Student: Which surface of the target, a bacterial 5-formyltetrahydrofolate cyclo-ligase, does this 91-residue minibinder cover?

The target is: MEDKKTIRQQMKARLQQLTDEQKQAYDKEIARNLYALPLWQNATTIGITISRGIEVNTKPIIEKAWQAGKAVAVPKCDPVTKTMRFREICSFSQLESVYFDLWEPIAAVTREVAADDIDVMIVPGICFSRNGYRIGYGGGYYDRYLQHFSQTTISLAYTFQVIDDIPSEPHDIPVQQIITNDEVIVCDE

The starting binder is: RYKPRGHPMTREEFLNDPEYQELQREAEELKAKGSPAVREVIEDLFELLAESFASPIFQKAVQETLREYKEGEIDDEEALEELHLFIRHLP

A model of the two together, with the target as the first chain:
Amino acid sequence: MEDKKTIRQQMKARLQQLTDEQKQAYDKEIARNLYALPLWQNATTIGITISRGIEVNTKPIIEKAWQAGKAVAVPKCDPVTKTMRFREICSFSQLESVYFDLWEPIAAVTREVAADDIDVMIVPGICFSRNGYRIGYGGGYYDRYLQHFSQTTISLAYTFQVIDDIPSEPHDIPVQQIITNDEVIVCDE
Amino acid sequence: RYKPRGHPMTREEFLNDPEYQELQREAEELKAKGSPAVREVIEDLFELLAESFASPIFQKAVQETLREYKEGEIDDEEALEELHLFIRHLP
């Protein structure tokens, strides 16, 4: 039995144990599995984070989306209201640093993208269950956003980030699929 | 144009406001329990709150983040990120 804080700490430590070589191989395989999915191939606009340090690397995925003519929307957080607004970027130069490697789109040179215009949302997390529940980063930004998001939701994860016991609340919103370096998990029963 | 309320508040008047003093007391409790990094960002944020005469709405949002940290809803790194977002959002 573990609380969310302990699970987060243990998983962050495990992620830090990846060598650069292992991480690159896993990131490549996750991306390959993603690109093979019709949900990716048919999407015209994706919502995705700018990955940080130990996370699955999203930069190659963003570049692949642009090469395929897809729009890429990334989140900008408002800590006063605890909301996110997704804004389209056409270049990494449209980002600004908030804190070290936490990047957000520059509002003055980007446009907002409504939830209804995002075909696939790639939702971050630290740990996942096979039925799609997540232990995410704090603040609850994605949990709030997903209450108003009705399109496809997926997560990218290393296989070891999928665990059996995730404490969940009745109001938590699971993702529909988890793409790992070993498999694609369809999360409904 | 609009006419801001609460001006001309002095720094002393801001610092002596009972709601702000309560927020500071809550922050001091957390500085004693948090990591050195969390203590440092709280100190930085509160200097900026005073310098900017941060609004009651802004102060209440900070208070909620501190409560989340106190209750273990967010961990040290998550608190650091959120507190830095507040620093970036100050006028």
């Amino acid at each position: 039995m573990e609380d969310k804080k302990t699970i987060r700490q243990q998983m962050k430590a495990r992620l830090q144990q990846l060598t650069d070589e292992q991480k690159q191989a896993y990131d490549k395989e996750i991306a390959r599995n993603l690109y093979a999915l019709p949900l990716w191939q048919n999407a015209t606009t994706i919502g995705i984070t700018i990955s940080r340090g130990i996370e699955v690397n999203t930069k190659p995925i963003i570049e692949k989306a642009w090469q395929a003519g897809k729009a890429v929307a990334v989140p900008k957080c408002d800590p006063v209201t605890k909301t996110m607004r997704f804004r389209e970027i056409c270049s990494f130069s449209q980002l600004e640093s908030v804190y070290f490697d936490l990047w957000e789109p520059i509002a003055a040179v980007t446009r907002e993208v409504a939830a209804d215009d995002i075909d696939v949302m790639i939702v971050p997390g630290i740990c996942f269950s096979r039925n799609g529940y997540r232990i995410g980063y704090g603040g609850g930004y994605y949990d709030r956003y997903l209450q108003h998001f009705s399109q496809t939701t997926i997560s990218l994860a290393y296989t070891f980030q999928v665990i059996d016991d995730i404490p969940s609340e009745p109001h938590d919103i699971p993702v529909q699929q988890i793409i790992t370096n070993d498999e694609v998990i369809v999360c409904d029963e | 144009r609009y006419k801001p309320r609460g001006h001309p508040m002095t720094r002393e008047e801001f610092l002596n406001d009972p709601e702000y003093q309560e927020l500071q007391r809550e922050a001091e409790e957390l500085k004693a329990k948090g990591s050195p990094a969390v203590r440092e960002v709280i100190e930085d944020l509160f200097e900026l709150l005073a310098e900017s005469f941060a609004s009651p709405i802004f102060q209440k949002a900070v208070q909620e983040t501190l409560r989340e940290y106190k209750e273990g809803e967010i961990d040290d790194e998550e608190a650091l990120e959120e507190l830095h977002l507040f620093i970036r959002h100050l006028p």

Tutor: It covers a nonpolar patch formed by target Pro79, Val80, Val98 and Tyr99, along with basic residues such as Lys12, Arg52 and Lys82. The binder uses helices 4 and 5 and the loop between them. Every structure and effect on binding here comes from computation, not experiment.

Student: Binder His89, in helix 5, rests against target Pro79. Does p.His89Gln bind worse than its parent, the starting design?

Tutor: No, it is predicted to be about equivalent, so the parent stays. Glutamine keeps that contact and hydrogen-bonds to target Asp78, apparently for no net benefit.

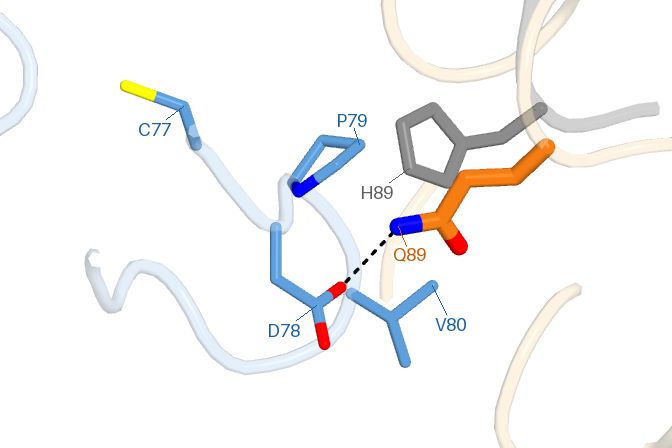
Binder p.His89Gln, with the old side chain gray, the new one orange, and target Asp78, Pro79 and their neighbours blue. Here and below, any dashes link polar atoms that lie close in one sampled model; the description keeps to bonds found in a majority of the models.

Student: Binder Leu85, in helix 5, lies against target Pro79 and Val98. How does p.Leu85Ile affect the bound state?

Tutor: It is predicted to be greatly destabilised. No reliable binding arrangement emerges. Isoleucine branches nearer the backbone, which may suit both the helix and this patch poorly.

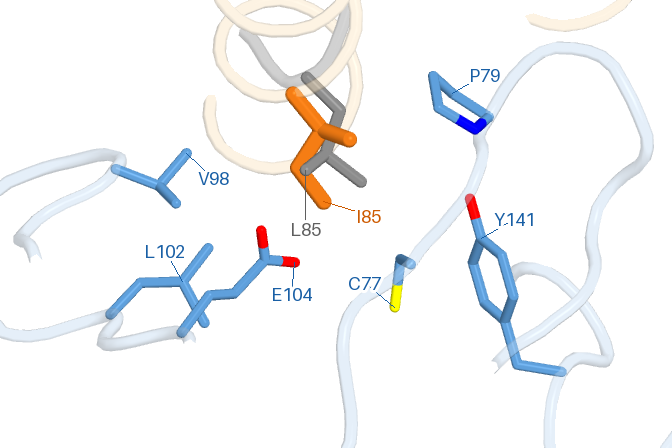
Binder p.Leu85Ile among target Pro79, Val98, Leu102 and Tyr141.

Student: Back at binder His89, beside target Pro79, is p.His89Trp enhancing, neutral or detrimental for affinity?

Tutor: Strongly detrimental, in the prediction. The binder cannot be placed with confidence. Since glutamine is tolerated, tryptophan may simply be too bulky.

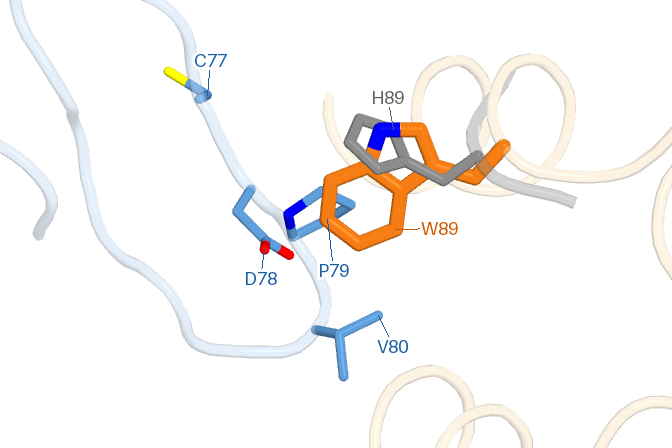
Binder p.His89Trp laid onto the parent's pose, near target Asp78 and Pro79.

Student: Binder Glu73, in the loop, only grazes target Arg8. Is p.Glu73Asp a gain-of-binding variant?

Tutor: Yes, it gains predicted binding and becomes the parent. Asp73 forms a salt bridge with target Lys5, which also hydrogen-bonds to the backbone of binder Glu71. The shorter acid probably seats the loop better, although binder Glu81 loses contact with target Tyr99.

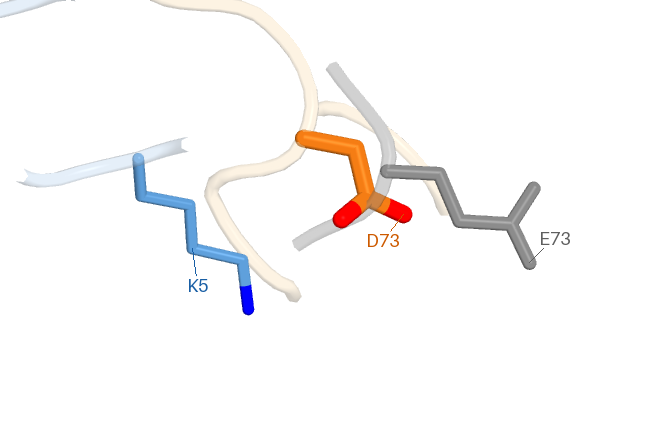
Binder p.Glu73Asp with target Lys5.

Student: In this parent, binder Glu78 in helix 5 forms salt bridges with target Arg8 and Lys12 and leans on Tyr137. Tell me whether p.Glu78Asp affects binding.

Tutor: It doesn't appear to in the model, and Glu78 stays. Aspartate merely brushes target Lys12, Tyr137 and Gly138. Keeping a negative charge near the basic residues may be enough.

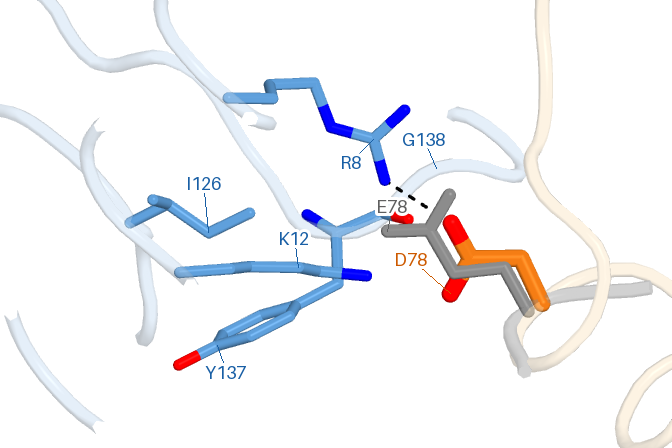
Binder p.Glu78Asp near target Arg8, Lys12, Tyr137 and Gly138.

Student: Binder Ile57, in helix 4, scarcely reaches target Val80. Does p.Ile57Glu bind worse than the parent?

Tutor: No, it is predicted to bind better, and Glu57 joins Asp73 in the new parent. Glutamate also only skims Val80, while binder Glu81 regains target Tyr99. A polar residue may suit this rim, but the contacts offer no clear explanation.

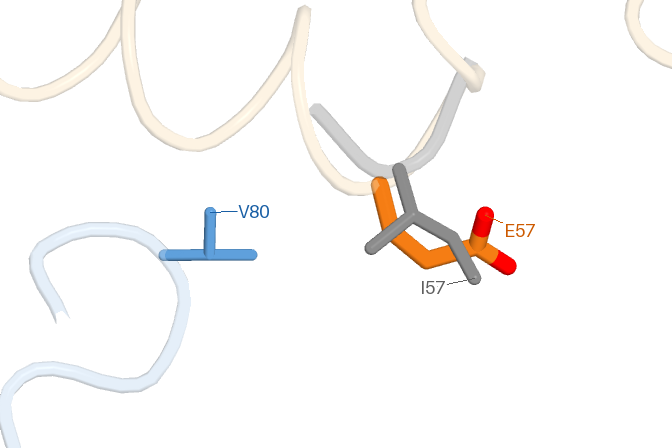
Binder p.Ile57Glu beside target Val80.

Student: Binder Glu71, in helix 4, hydrogen-bonds through its backbone to target Lys5. How would you characterise the impact of p.Glu71Arg?

Tutor: The modelled bound state is destabilised. The backbone bond survives, so the likely cost is replacing a negative charge with a positive one near that lysine.

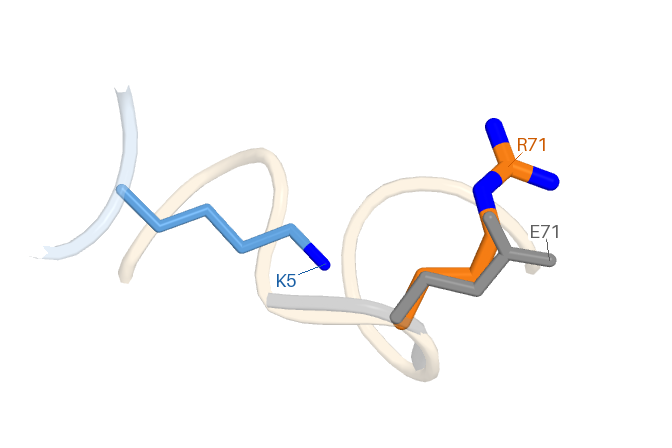
Binder p.Glu71Arg with target Lys5.

Student: Binder Glu57 sits at the edge of target Val80. How would you classify p.Glu57Phe?

Tutor: Detrimental to predicted affinity. Phenylalanine presses against target Val80 and Thr81, while binder Glu81 loses target Tyr99. Both isoleucine and phenylalanine trail glutamate, suggesting that charge or polarity matters more here than extra packing.

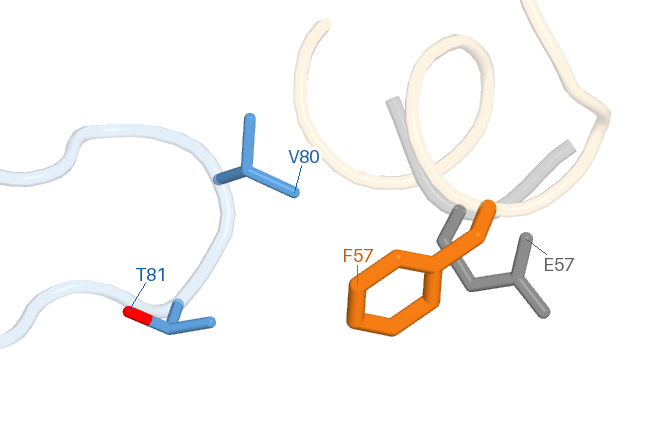
Binder p.Glu57Phe beside target Val80 and Thr81.

Student: Binder His89 now hydrogen-bonds to the backbone of target Cys77 and touches Asp78 and Pro79. Does p.His89Gln gain binding in this parent?

Tutor: No, the computed effect is neutral, and histidine stays. Glutamine hydrogen-bonds to Asp78 instead and keeps Pro79, while binder Ile74 settles against target Gly138. It looks like an even trade.

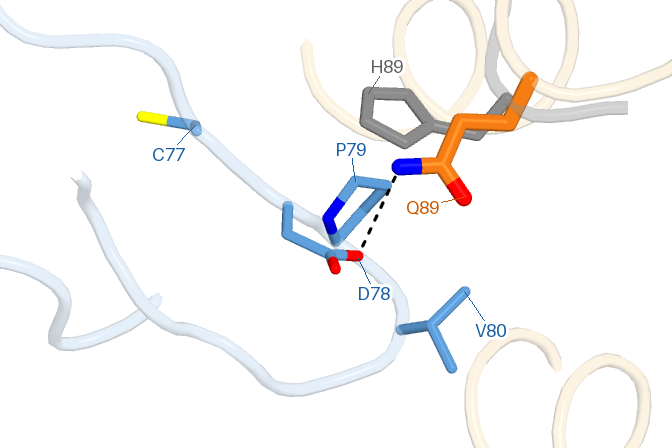
Binder p.His89Gln near target Cys77, Asp78 and Pro79.

Student: Binder Glu40, in helix 3, has no lasting contact with the target. Does p.Glu40Lys affect binding?

Tutor: It isn't predicted to, so the parent is unchanged. Lysine makes no stable contact either, which probably explains why charge reversal is tolerated. Binder Glu81 loses target Tyr99 without evident cost.

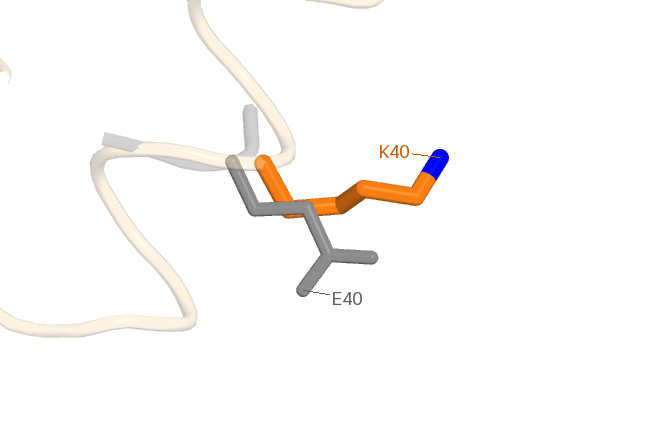
Binder p.Glu40Lys, with no target residue close enough to draw.

Student: Returning to binder Glu78, which engages target Arg8, Lys12 and Tyr137, does p.Glu78Leu bind worse than the parent?

Tutor: Yes, it is predicted to be worse. Leucine lies against target Gly138, the salt bridges vanish, and binder Glu81 loses target Tyr99. Given aspartate's earlier result, the missing charge is the likely cause.

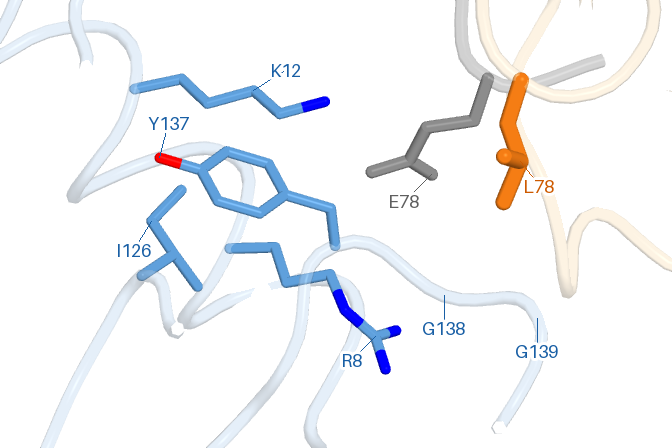
Binder p.Glu78Leu near target Arg8, Lys12, Tyr137 and Gly138.

Student: Binder Glu71 has that backbone bond to target Lys5. What does p.Glu71Tyr do to the bound state?

Tutor: It destabilises the predicted complex. Tyrosine holds no persistent contact, even through its backbone. Together with arginine's result, this suggests the acid helps attract Lys5.

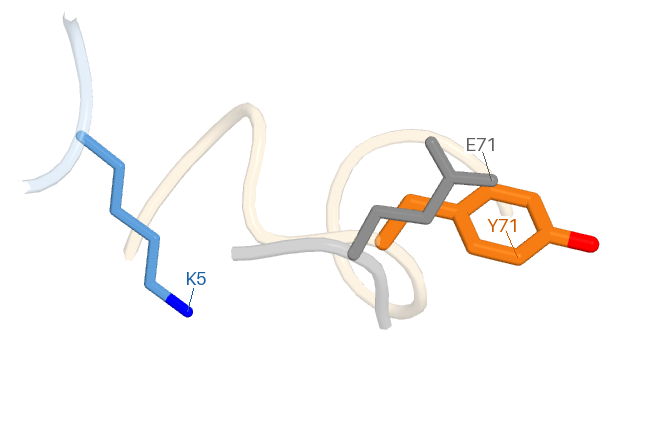
Binder p.Glu71Tyr with target Lys5.

Student: Binder Asp75, in the loop, forms a salt bridge with target Lys12. Is p.Asp75Asn enhancing, neutral or detrimental?

Tutor: Severely detrimental to computed affinity. Asparagine hardly reaches Lys12, and binder Glu78 loses its hold on target Arg8 and Tyr137. The side chains are similar in size, so the charge probably anchors this whole stretch.

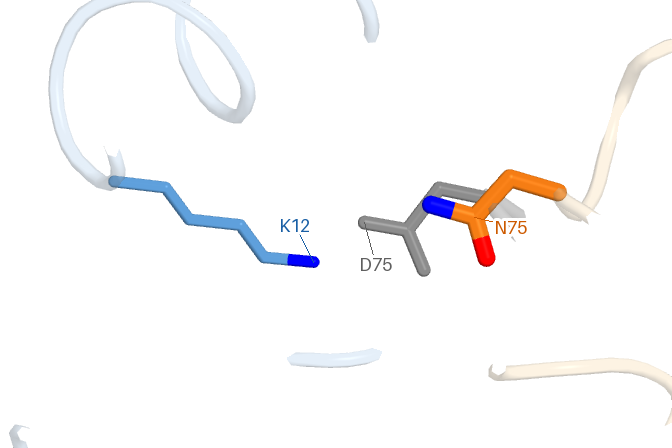
Binder p.Asp75Asn with target Lys12.

Student: Its loop neighbour, binder Ile74, lightly touches target Arg8 and Gly138. Should p.Ile74Glu count as a gain-of-binding mutation?

Tutor: No, predicted binding falls sharply. There is no dependable bound arrangement, so contacts cannot explain it. Perhaps isoleucine supports the loop's shape, or another acid repels those around it.

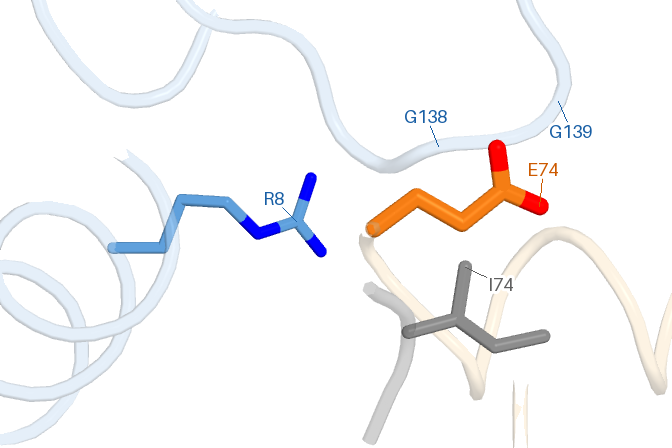
Binder p.Ile74Glu laid onto the parent's pose, near target Arg8, Gly138 and Gly139.

Student: Binder Glu13, in helix 1, makes no consistent target contact. Tell me whether p.Glu13Gln affects binding.

Tutor: It doesn't appear to in the prediction, and the parent stays. Glutamine also sits outside the interface, probably explaining the tolerance, though binder Glu78 loses its packing against target Tyr137.

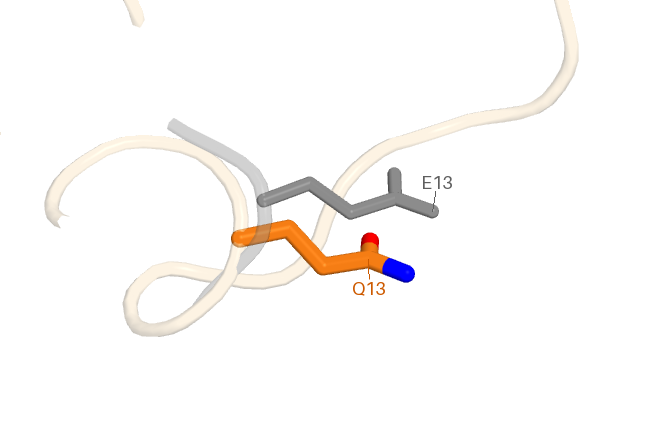
Binder p.Glu13Gln, with no target residue near enough to show.

Student: Which design is best overall?

Tutor: The one carrying p.Ile57Glu and p.Glu73Asp, with a confidently modelled interface and far better predicted binding than the start.

Its sequence is: RYKPRGHPMTREEFLNDPEYQELQREAEELKAKGSPAVREVIEDLFELLAESFASPEFQKAVQETLREYKEGDIDDEEALEELHLFIRHLP

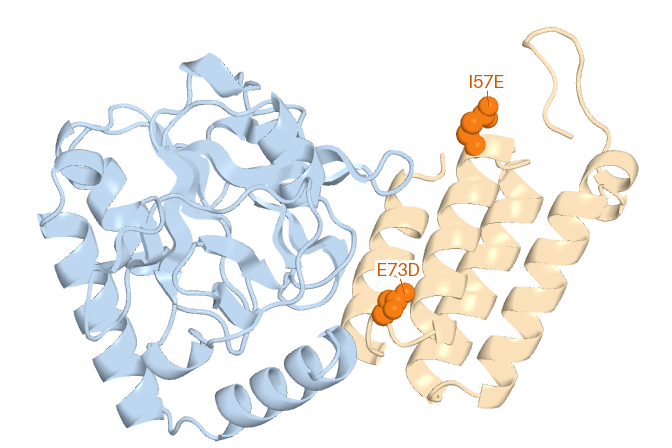
The final complex, with the target pale blue, the binder pale orange, and binder Glu57 and Asp73 as orange spheres.

Student: What does this target want from a binder?

Tutor: The predictions favor acids facing target Lys5, Arg8 and Lys12: glutamate at binder position 71, aspartate at 73 and 75, and either at 78. They also favor binder Leu85 against target Pro79 and Val98, histidine or glutamine at 89, and glutamate over the hydrophobic residues tried at 57.

Binder Phe58, Ala61 and Phe86 cover target Val80, and binder Leu80 and His84 meet target Tyr99. Binder Glu81, Glu82 and Arg88 pair with target Arg52, Lys82 and Glu96, respectively. No variant tests these binder positions.

The predictions argue against removing the charge at binder positions 71, 75 or 78, or placing glutamate at 74, isoleucine at 85 or tryptophan at 89. Even a conservative mutation can be costly where shape or charge is closely matched.